# Shaping a minibinder for aminoacyl-tRNA hydrolase

The target is aminoacyl-tRNA hydrolase from Bacteroidota.

Target sequence: MISLPLSSYQKTETWENLSILKELRFKASLSGGKGGQNVNKVNTKIELYWTPAESKLIEEEVKQVLLTKLASKLSQEGELRIVCEEDRSQLKNKEKAMEKFYKLITACFKVQKKRKATKPTKSSVTKRLEGKSKQKTIKANRRKPEL

Starting binder sequence: GENVKTIDDLSEEQQEILFSSFYDLLDKLLEEEGIDEDELTDEEKQWLKERFNSIEFPEAAEGSDEEDLKLALRKLQELVKDFIEYLKERRANQ

Computed backbone of the complex, before any changes:
Amino acid sequence: MISLPLSSYQKTETWENLSILKELRFKASLSGGKGGQNVNKVNTKIELYWTPAESKLIEEEVKQVLLTKLASKLSQEGELRIVCEEDRSQLKNKEKAMEKFYKLITACFKVQKKRKATKPTKSSVTKRLEGKSKQKTIKANRRKPEL
Amino acid sequence: GENVKTIDDLSEEQQEILFSSFYDLLDKLLEEEGIDEDELTDEEKQWLKERFNSIEFPEAAEGSDEEDLKLALRKLQELVKDFIEYLKERRANQ
């Protein structure tokens, strides 16, 4: 098992170099017809499955990030499921499913750039705490850029 | 008896051949009958999807991957022809 800094997992190449593809399972079936694109056509459905907690290619620290960030997308058994059914071509849908997979897992490791923090009005001098109690929202912080 | 296989038992390459052959045959037979795929009803499409996704075929006696694909293709050809007959009967009974 290779120990890599967590930030490296924000790049697709890191996952490709680990050969994560070997842990993915794909299932193909016939689908289509309901709502959305190509509603009048019968298409091929590709389902991609992966269980991050059972991976043998990543360290526990990496797994914990995934389990936390992907919690809402995992089944009760910890399985990630990605579906692509836009085309008749199994190959094209598999490529799209892989693209979605890499986009999803790399996003778990991207560092959000923090907005410039609102400075306390004062530096060392004088922080009487009350006002501190607890400034919160402050102006401060800002996430979205609304900033 | 014999063991039964499904599409999931085929290799990825064999599945690609099976799906491609299915679409080619479906398009050909629909065109020959003058049936537009865009005019298929949800019920007719569901009939096809259910049966395609449930295809079963016997395990080849020799255990050959090529023979498994041939058996699956035979079942698929029967399925598409049955679908065309189903469509013709429905349209005759309107």
């Amino acid at each position: 098992m290779i120990s890599l800094p967590l930030s490296s997992y924000q790049k697709t190449e890191t996952w490709e170099n680990l050969s994560i593809l070997k842990e993915l399972r794909f299932k193909a079936s016939l689908s289509g017809g309901k709502g959305g694109q190509n509603v009048n056509k019968v298409n091929t459905k590709i389902e991609l499955y992966w269980t991050p907690a059972e991976s043998k290619l990543i360290e526990e620290e990496v797994k914990q990030v995934l389990l936390t960030k992907l919690a809402s997308k995992l089944s009760q058994e910890g399985e990630l499921r990605i579906v692509c059914e836009e085309d008749r071509s199994q190959l094209k849908n598999k490529e799209k499913a892989m693209e979605k997979f890499y986009k999803l897992i790399t996003a778990c490791f991207k560092v959000q750039k923090k907005r410039k923090a609102t400075k306390p009005t004062k530096s060392s001098v004088t922080k009487r705490l009350e006002g501190k109690s607890k400034q919160k929202t402050i102006k401060a912080n800002r996430r979205k850029p609304e900033l | 008896g014999e063991n039964v296989k499904t599409i999931d038992d085929l290799s990825e390459e064999q599945q690609e051949i099976l799906f491609s052959s299915f679409y080619d045959l479906l398009d050909k037979l629909l065109e020959e009958e003058g049936i537009d795929e865009d005019e298929l009803t949800d019920e007719e499409k569901q009939w096809l999807k259910e049966r395609f996704n449930s295809i079963e075929f016997p395990e080849a006696a020799e255990g050959s991957d090529e023979e498994d694909l041939k058996l699956a293709l035979r079942k698929l050809q029967e399925l598409v022809k049955d679908f065309i007959e189903y469509l013709k009967e429905r349209r005759a009974n309107q």

All structures and binding outcomes here are computed predictions, not measurements.

## The first helix and the loop after it

Problem. The first candidate combines Ser11 to Pro, Glu12 to Ser, Ser20 to Glu and Tyr23 to His. Neither original serine has a steady target contact, while Glu12 forms a salt bridge with target Lys94. Tyr23 lies against target Leu30 and Arg88 and hydrogen-bonds to Asn43 and Thr44. Does this set strengthen, weaken or preserve predicted binding?

Solution. It weakens it greatly, by this estimate, so the starting design remains the incumbent, the best so far. No reliable bound arrangement emerges. Losing the tyrosine's hydrogen bonds may matter, but the four mutations cannot be separated.

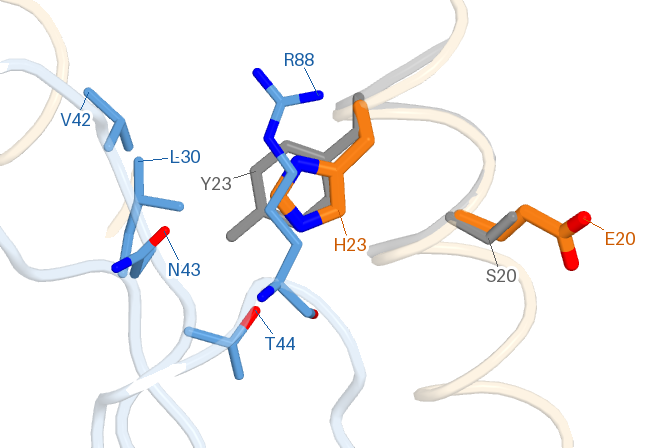
Tyr23 to His and Ser20 to Glu overlaid on the earlier pose, with old side chains gray, new ones orange, and target Leu30, Asn43, Thr44 and Arg88 blue. These views use one predicted model apiece and draw its polar contacts as dashes; a bond that most other predictions lack is treated as absent in the text.

Problem. Binder Glu16 only grazes target Gln90 and Leu91. Does Glu16 to Thr help or hurt?

Solution. Neither, as predicted, and the incumbent stays. Threonine hydrogen-bonds to target Gln90, while binder Tyr23 trades its contact with target Leu30 for a hydrogen bond to the Val42 backbone. The changes may cancel.

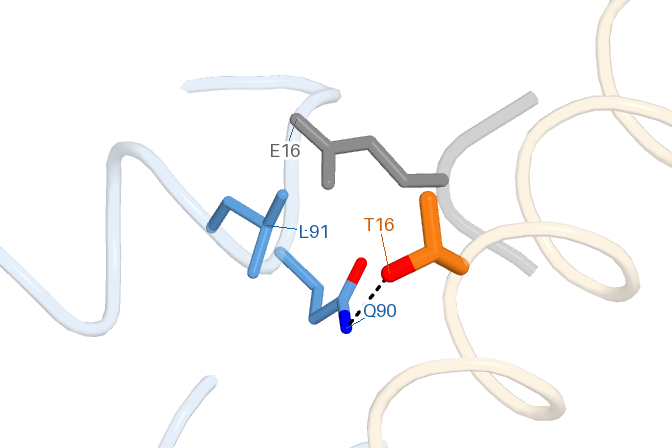
Glu16 to Thr beside target Gln90 and Leu91.

Problem. Binder Asp38, in the loop, forms a salt bridge with target Lys41. Is the Asp38 to Ser candidate a poorer binder than the incumbent?

Solution. No, it is predicted to be equivalent, and is not adopted. Serine merely brushes target Asn40, which suggests that the lost salt bridge contributes little.

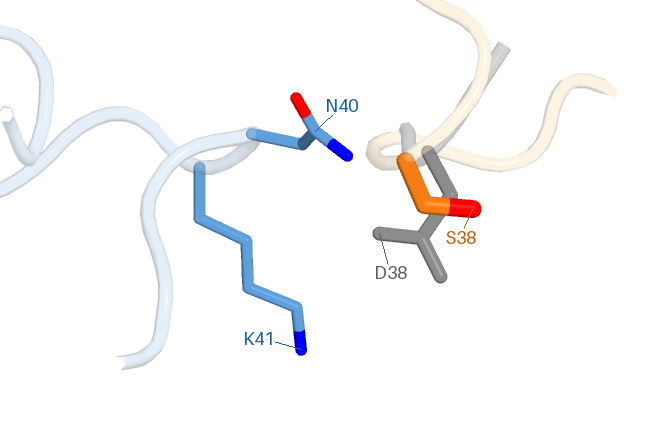
Asp38 to Ser beside target Asn40 and Lys41.

## The helices facing target Leu30, Thr44 and Arg88

Problem. Phe52, on the binder's second helix, rests against target Leu30. Should Phe52 to Leu be considered a gain-of-binding mutation?

Solution. No, predicted binding falls sharply, and Phe52 stays. The candidate cannot be placed on the target with confidence. Leucine is also hydrophobic, so the ring's size or shape probably matters.

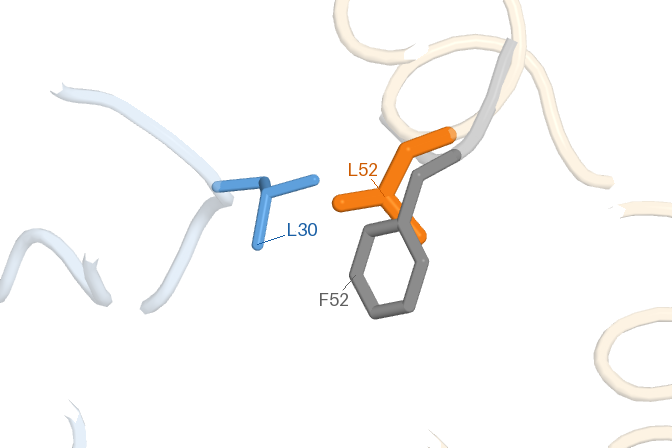
Phe52 to Leu overlaid on the earlier pose, near target Leu30.

Problem. Binder Tyr23 touches target Leu30 and Arg88 and hydrogen-bonds to Asn43 and Thr44. Is the Tyr23 to Ile candidate worse at binding than the incumbent?

Solution. Yes, it is predicted to be worse, and is dropped. Isoleucine keeps only the contact with target Arg88, though binder Phe19 gains one with target Gln90. A shorter side chain with no hydroxyl likely cannot replace tyrosine's reach and hydrogen bonds.

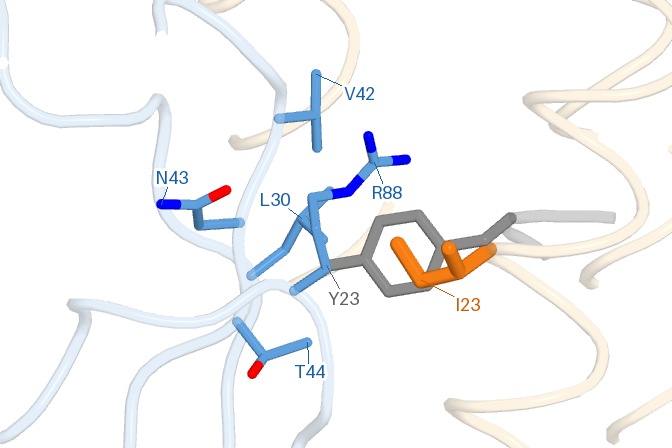
Tyr23 to Ile among target Leu30, Asn43, Thr44 and Arg88.

Problem. This candidate carries Glu12 to Ala, Phe19 to Tyr, Glu37 to Phe and Asp42 to Ser. Binder Glu12 pairs with target Lys94, and Phe19 covers target Ala28, Ser29 and Thr44. Glu37 touches target Lys41, hydrogen-bonds to the Val42 backbone and pairs with Arg88; binder Asp42 has no steady partner. Put plainly, does the set help or harm?

Solution. It harms predicted binding severely and is discarded. No dependable complex is found. Removing two salt bridges is a plausible cause, though no single mutation can be blamed.

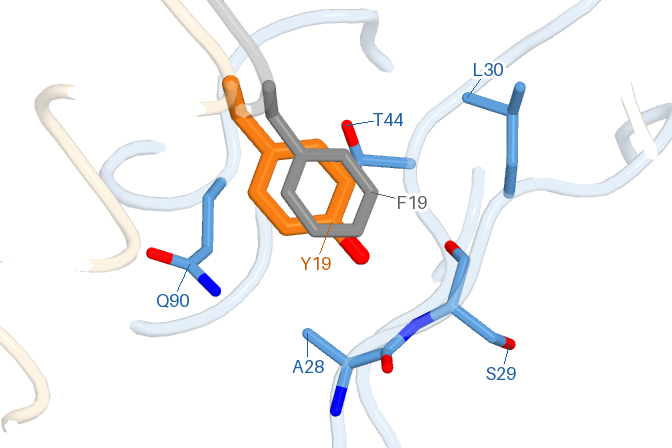
Phe19 to Tyr near target Ala28, Ser29, Thr44 and Gln90.

Problem. Return to binder Tyr23, with its hydrogen bonds to target Asn43 and Thr44. What is your best estimate: does Tyr23 to Val strengthen, weaken or preserve binding?

Solution. It weakens predicted binding greatly, and tyrosine stays. Valine scarcely reaches target Thr44 and Arg88, while binder Phe19 again picks up target Gln90. Valine is smaller than isoleucine and fares worse, supporting the idea that reach matters.

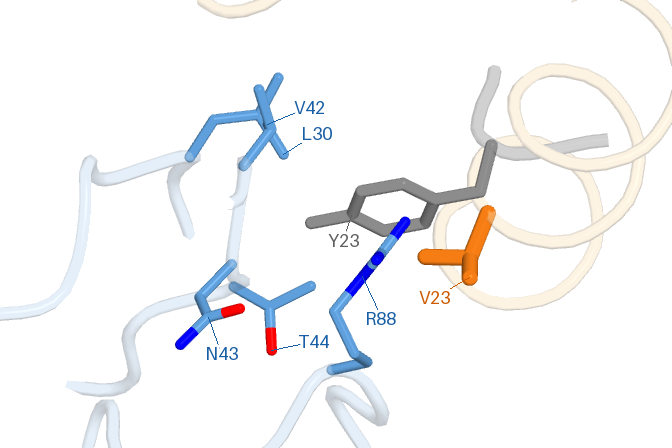
Tyr23 to Val among target Leu30, Asn43, Thr44 and Arg88.

Problem. Binder Asp27, one helical turn further along, forms a salt bridge with target Arg88. Does Asp27 to Tyr help or hurt?

Solution. It hurts badly in the prediction and is rejected. Tyrosine lies against target Arg88 and hydrogen-bonds to it, but binder Tyr23 and Asn53 lose their packing against target Leu30. A bulky neutral ring seems a poor substitute for a compact negative charge.

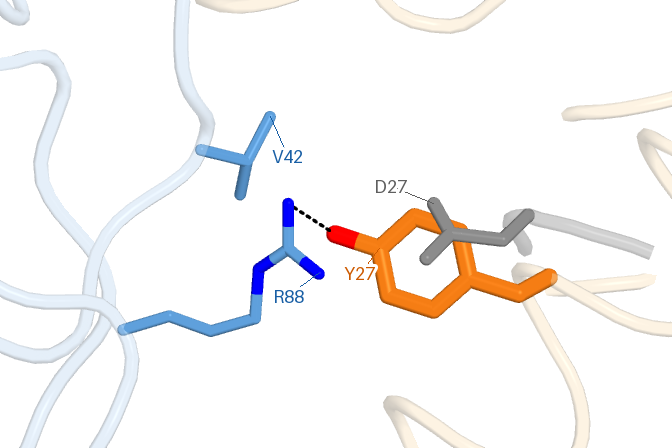
Asp27 to Tyr beside target Val42 and Arg88.

Problem. Consider Asp8 to Phe, Gln15 to Phe, Phe19 to Leu and Tyr23 to Phe together. Binder Asp8 pairs with target Lys27, Gln15 grazes target Ala28 and Gln90, and Phe19 and Tyr23 both meet target Thr44. Is this candidate a poorer binder than the incumbent?

Solution. Yes, far poorer by prediction, and it is dropped. All four new side chains find packing partners, and binder Glu12 and Glu16 gain hydrogen bonds to target Gln90 and Ser89, respectively. Yet Phe23 lacks tyrosine's hydrogen bonds. That loss and the smaller residue at binder position 19 may both contribute.

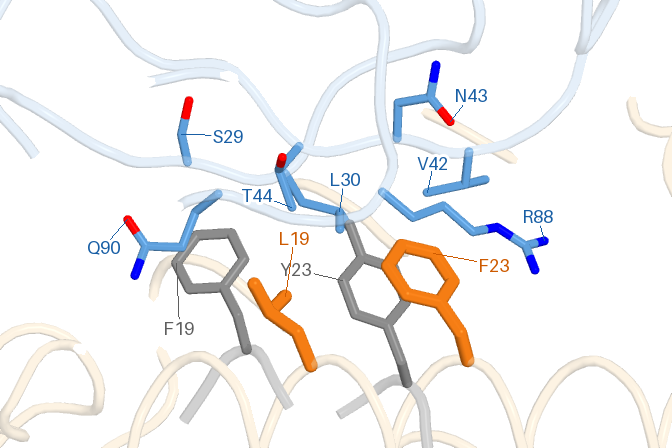
Tyr23 to Phe and Phe19 to Leu near target Leu30, Thr44, Arg88 and Gln90.

## The acidic loop and the surface around target Leu30

Problem. Binder Glu37 meets target Lys41 and the Val42 backbone and forms a salt bridge with Arg88. Is Glu37 to Arg a gain-of-binding mutation?

Solution. No, it loses much predicted binding, and Glu37 stays. The original contacts vanish, and the new positive charge sits near target Arg88, probably repelling it. Binder Asp8 also loses its salt bridge, and new contacts with target Ser89 and Gln90 do not compensate.

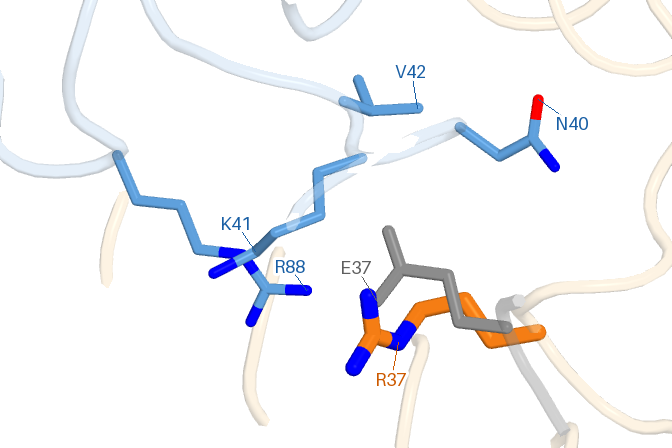
Glu37 to Arg near target Lys41, Val42 and Arg88.

Problem. Binder Leu48, on the second helix, nestles against target Leu30. Is the Leu48 to Phe candidate worse at binding than the incumbent?

Solution. Yes, it is predicted to be much worse, and Leu48 stays. With no trustworthy placement there are no contacts to inspect, but the larger ring may crowd a snug site.

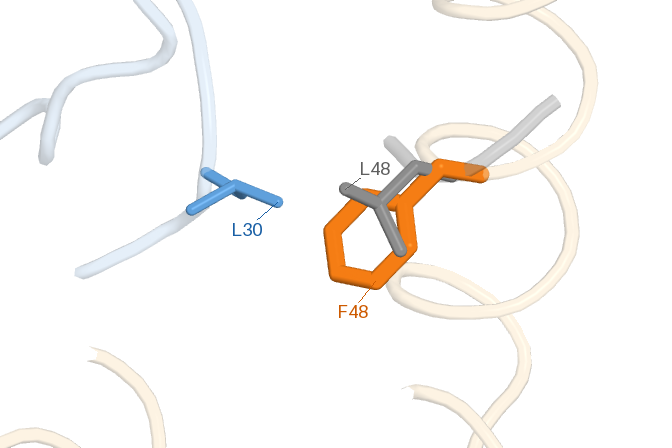
Leu48 to Phe overlaid on the earlier pose, near target Leu30.

Problem. Binder Phe19 spans the target's strand residues Ala28, Ser29 and Thr44. In plain terms, does Phe19 to Leu alone help or harm?

Solution. It harms predicted binding and is set aside. Leucine leaves those residues for target Gln90. Binder Lys49 gains contact with target Gly32, while binder Asp8 loses its salt bridge. The broad ring probably covers the strands better.

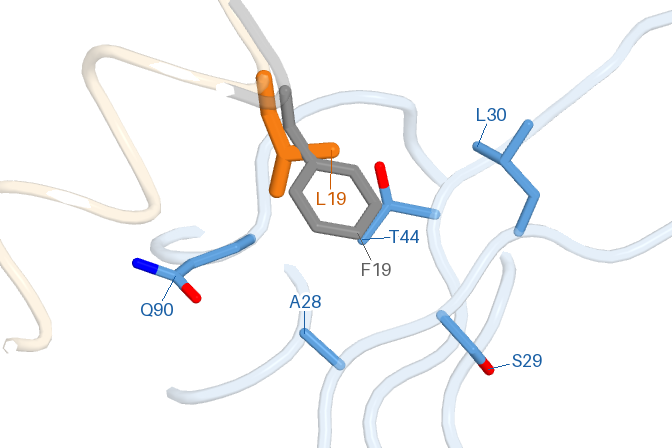
Phe19 to Leu near target Ala28, Ser29, Thr44 and Gln90.

Problem. Binder Asn53 touches target Ser29 and Leu30 and hydrogen-bonds to the Leu30 backbone. Would you estimate that Asn53 to Leu strengthens, weakens or preserves binding?

Solution. It weakens predicted binding sharply, and Asn53 stays. No convincing docked arrangement appears. Leucine is similar in size but has no side-chain amide, which points to the hydrogen bond as important.

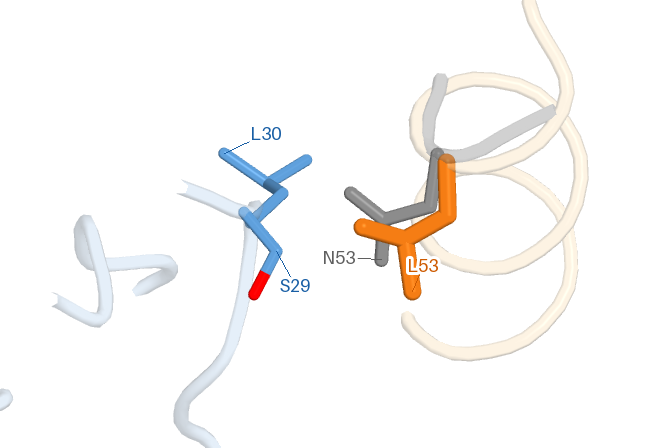
Asn53 to Leu overlaid on the earlier pose, beside target Ser29 and Leu30.

Problem. The next candidate joins Glu12 to Leu, Phe22 to Met, Glu37 to Arg and Lys45 to Leu. The original residues contact target Lys94, Leu30, Arg88 and Val42, respectively. Does the combination help or hurt?

Solution. It hurts predicted binding greatly and is rejected. The leucines and methionine keep those partners, but both glutamate salt bridges disappear, and Arg37 touches target Asn40 close to Arg88. Glu37 to Arg is very damaging alone, so it may be explanation enough.

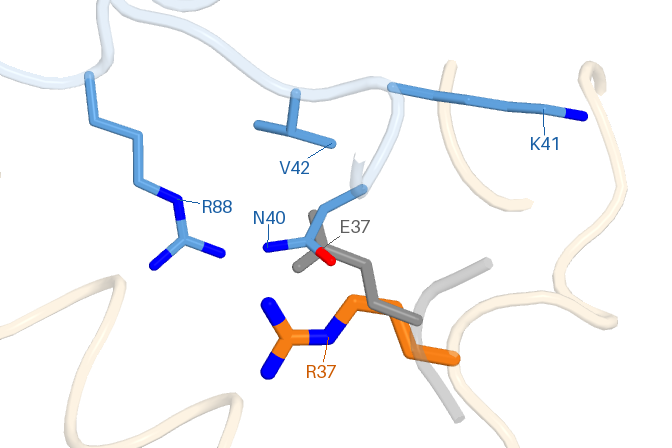
Glu37 to Arg in the combined candidate, near target Asn40, Lys41, Val42 and Arg88.

## The rim of the interface

Problem. Binder Ser11, just before the first helix, makes no lasting target contact. Is the Ser11 to Asn candidate a poorer binder than the incumbent?

Solution. No, it is modelled as equivalent, and the incumbent stays. Asparagine also finds no steady partner, which likely explains the indifference.

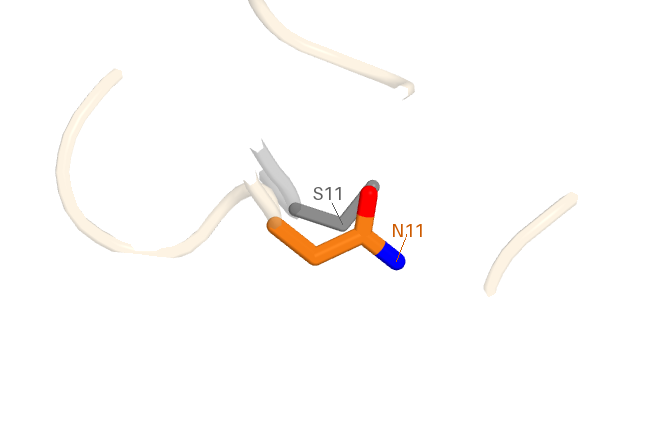
Ser11 to Asn, with no target residue close enough to draw.

Problem. Binder Gln15, on the first helix, only skims target Ala28 and Gln90. Should Gln15 to Leu count as a gain-of-binding mutation?

Solution. Yes, it gains predicted binding, and this candidate becomes the incumbent. Leucine settles against target Gln90, which also gains packing from binder Phe19 and hydrogen bonds from binder Glu16 and the Glu12 backbone. A hydrophobic, helix-favoring residue may seat this stretch more closely.

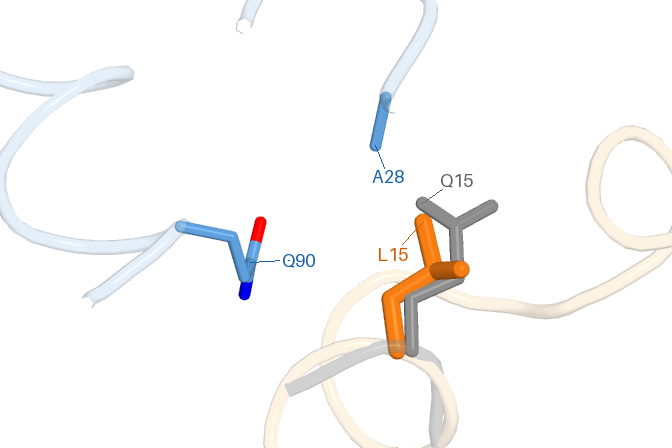
Gln15 to Leu near target Ala28 and Gln90, with the old binder overlaid on the new pose.

Problem. With Leu15 in place, a candidate adds Asp8 to Asn, Glu16 to Thr, Ile35 to Leu and Lys49 to Ala. Binder Asp8 now just brushes target Lys27, and Glu16 hydrogen-bonds to target Gln90 and the Leu91 backbone. Ile35 has no steady partner, while Lys49 touches target Leu30 and Ser31. Is this candidate worse at binding than the incumbent?

Solution. No, it is predicted to be better, and all four mutations are carried forward. Asn8 lies against target Lys27 and Ala28 and hydrogen-bonds to the Ala28 backbone. Thr16 keeps a bond to target Gln90, Ala49 keeps only target Leu30, and Leu35 remains unengaged. Binder Tyr23 shifts from target Leu30 toward Val42 and Thr44, while binder Glu12 and Leu15 lose their hold on target Gln90. The new backbone bonds may help, but no mutation can take sole credit.

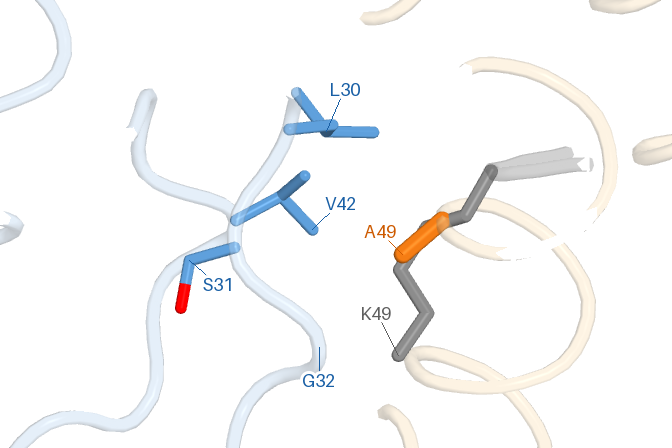
Lys49 to Ala near target Leu30, Ser31, Gly32 and Val42.

Problem. Binder Leu40, in the loop between the helices, lightly touches target Val42. Put plainly, does Leu40 to Phe help or harm?

Solution. Neither, really, by this prediction, so Leu40 stays. The ring presses against target Val42 as binder Glu37 loses its own packing there, apparently an even trade.

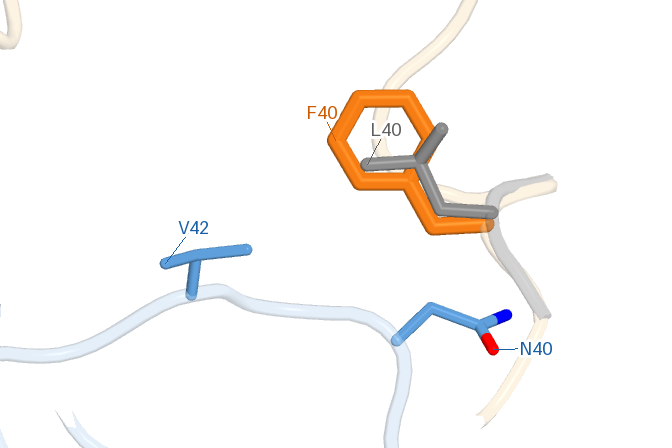
Leu40 to Phe beside target Asn40 and Val42.

## The whole interface

The best design carries Asp8 to Asn, Gln15 to Leu, Glu16 to Thr, Ile35 to Leu and Lys49 to Ala. It is predicted to bind far better than the start, with a confidently modelled interface.

Final binder sequence: GENVKTINDLSEEQLTILFSSFYDLLDKLLEEEGLDEDELTDEEKQWLAERFNSIEFPEAAEGSDEEDLKLALRKLQELVKDFIEYLKERRANQ

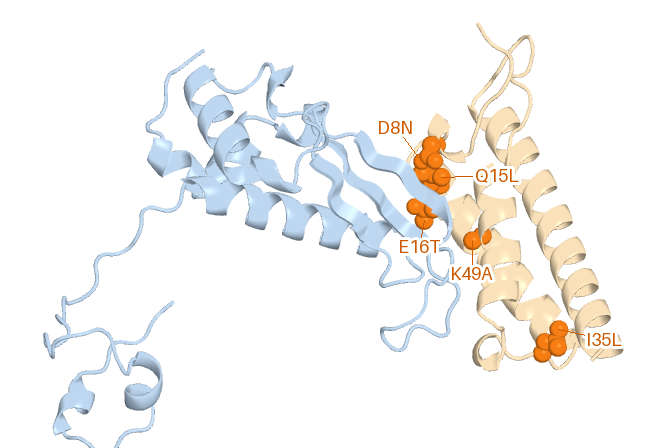
The final complex, with the target pale blue, the binder pale orange and side chains that differ from the start as orange spheres.

The predictions favor a fitted hydrophobic cradle for target Leu30, built from binder Phe22, Leu48, Ala49 and Phe52, with the ring of Phe19 across the neighboring strands. They also favor polar groups that reach the target's backbone, from binder Tyr23, Asn53 and possibly Asn8, and acids at binder positions 27 and 37 facing target Arg88.

The room for predicted improvement lies mainly at the rim, most clearly with leucine at binder position 15, while positions 11, 16, 38 and 40 tolerate the single mutations tried. The predictions argue against shrinking the binder's aromatics at 19, 23 and 52, enlarging Leu48, removing the Asn53 amide, or putting a bulky neutral or positive residue in place of the acids facing target Arg88.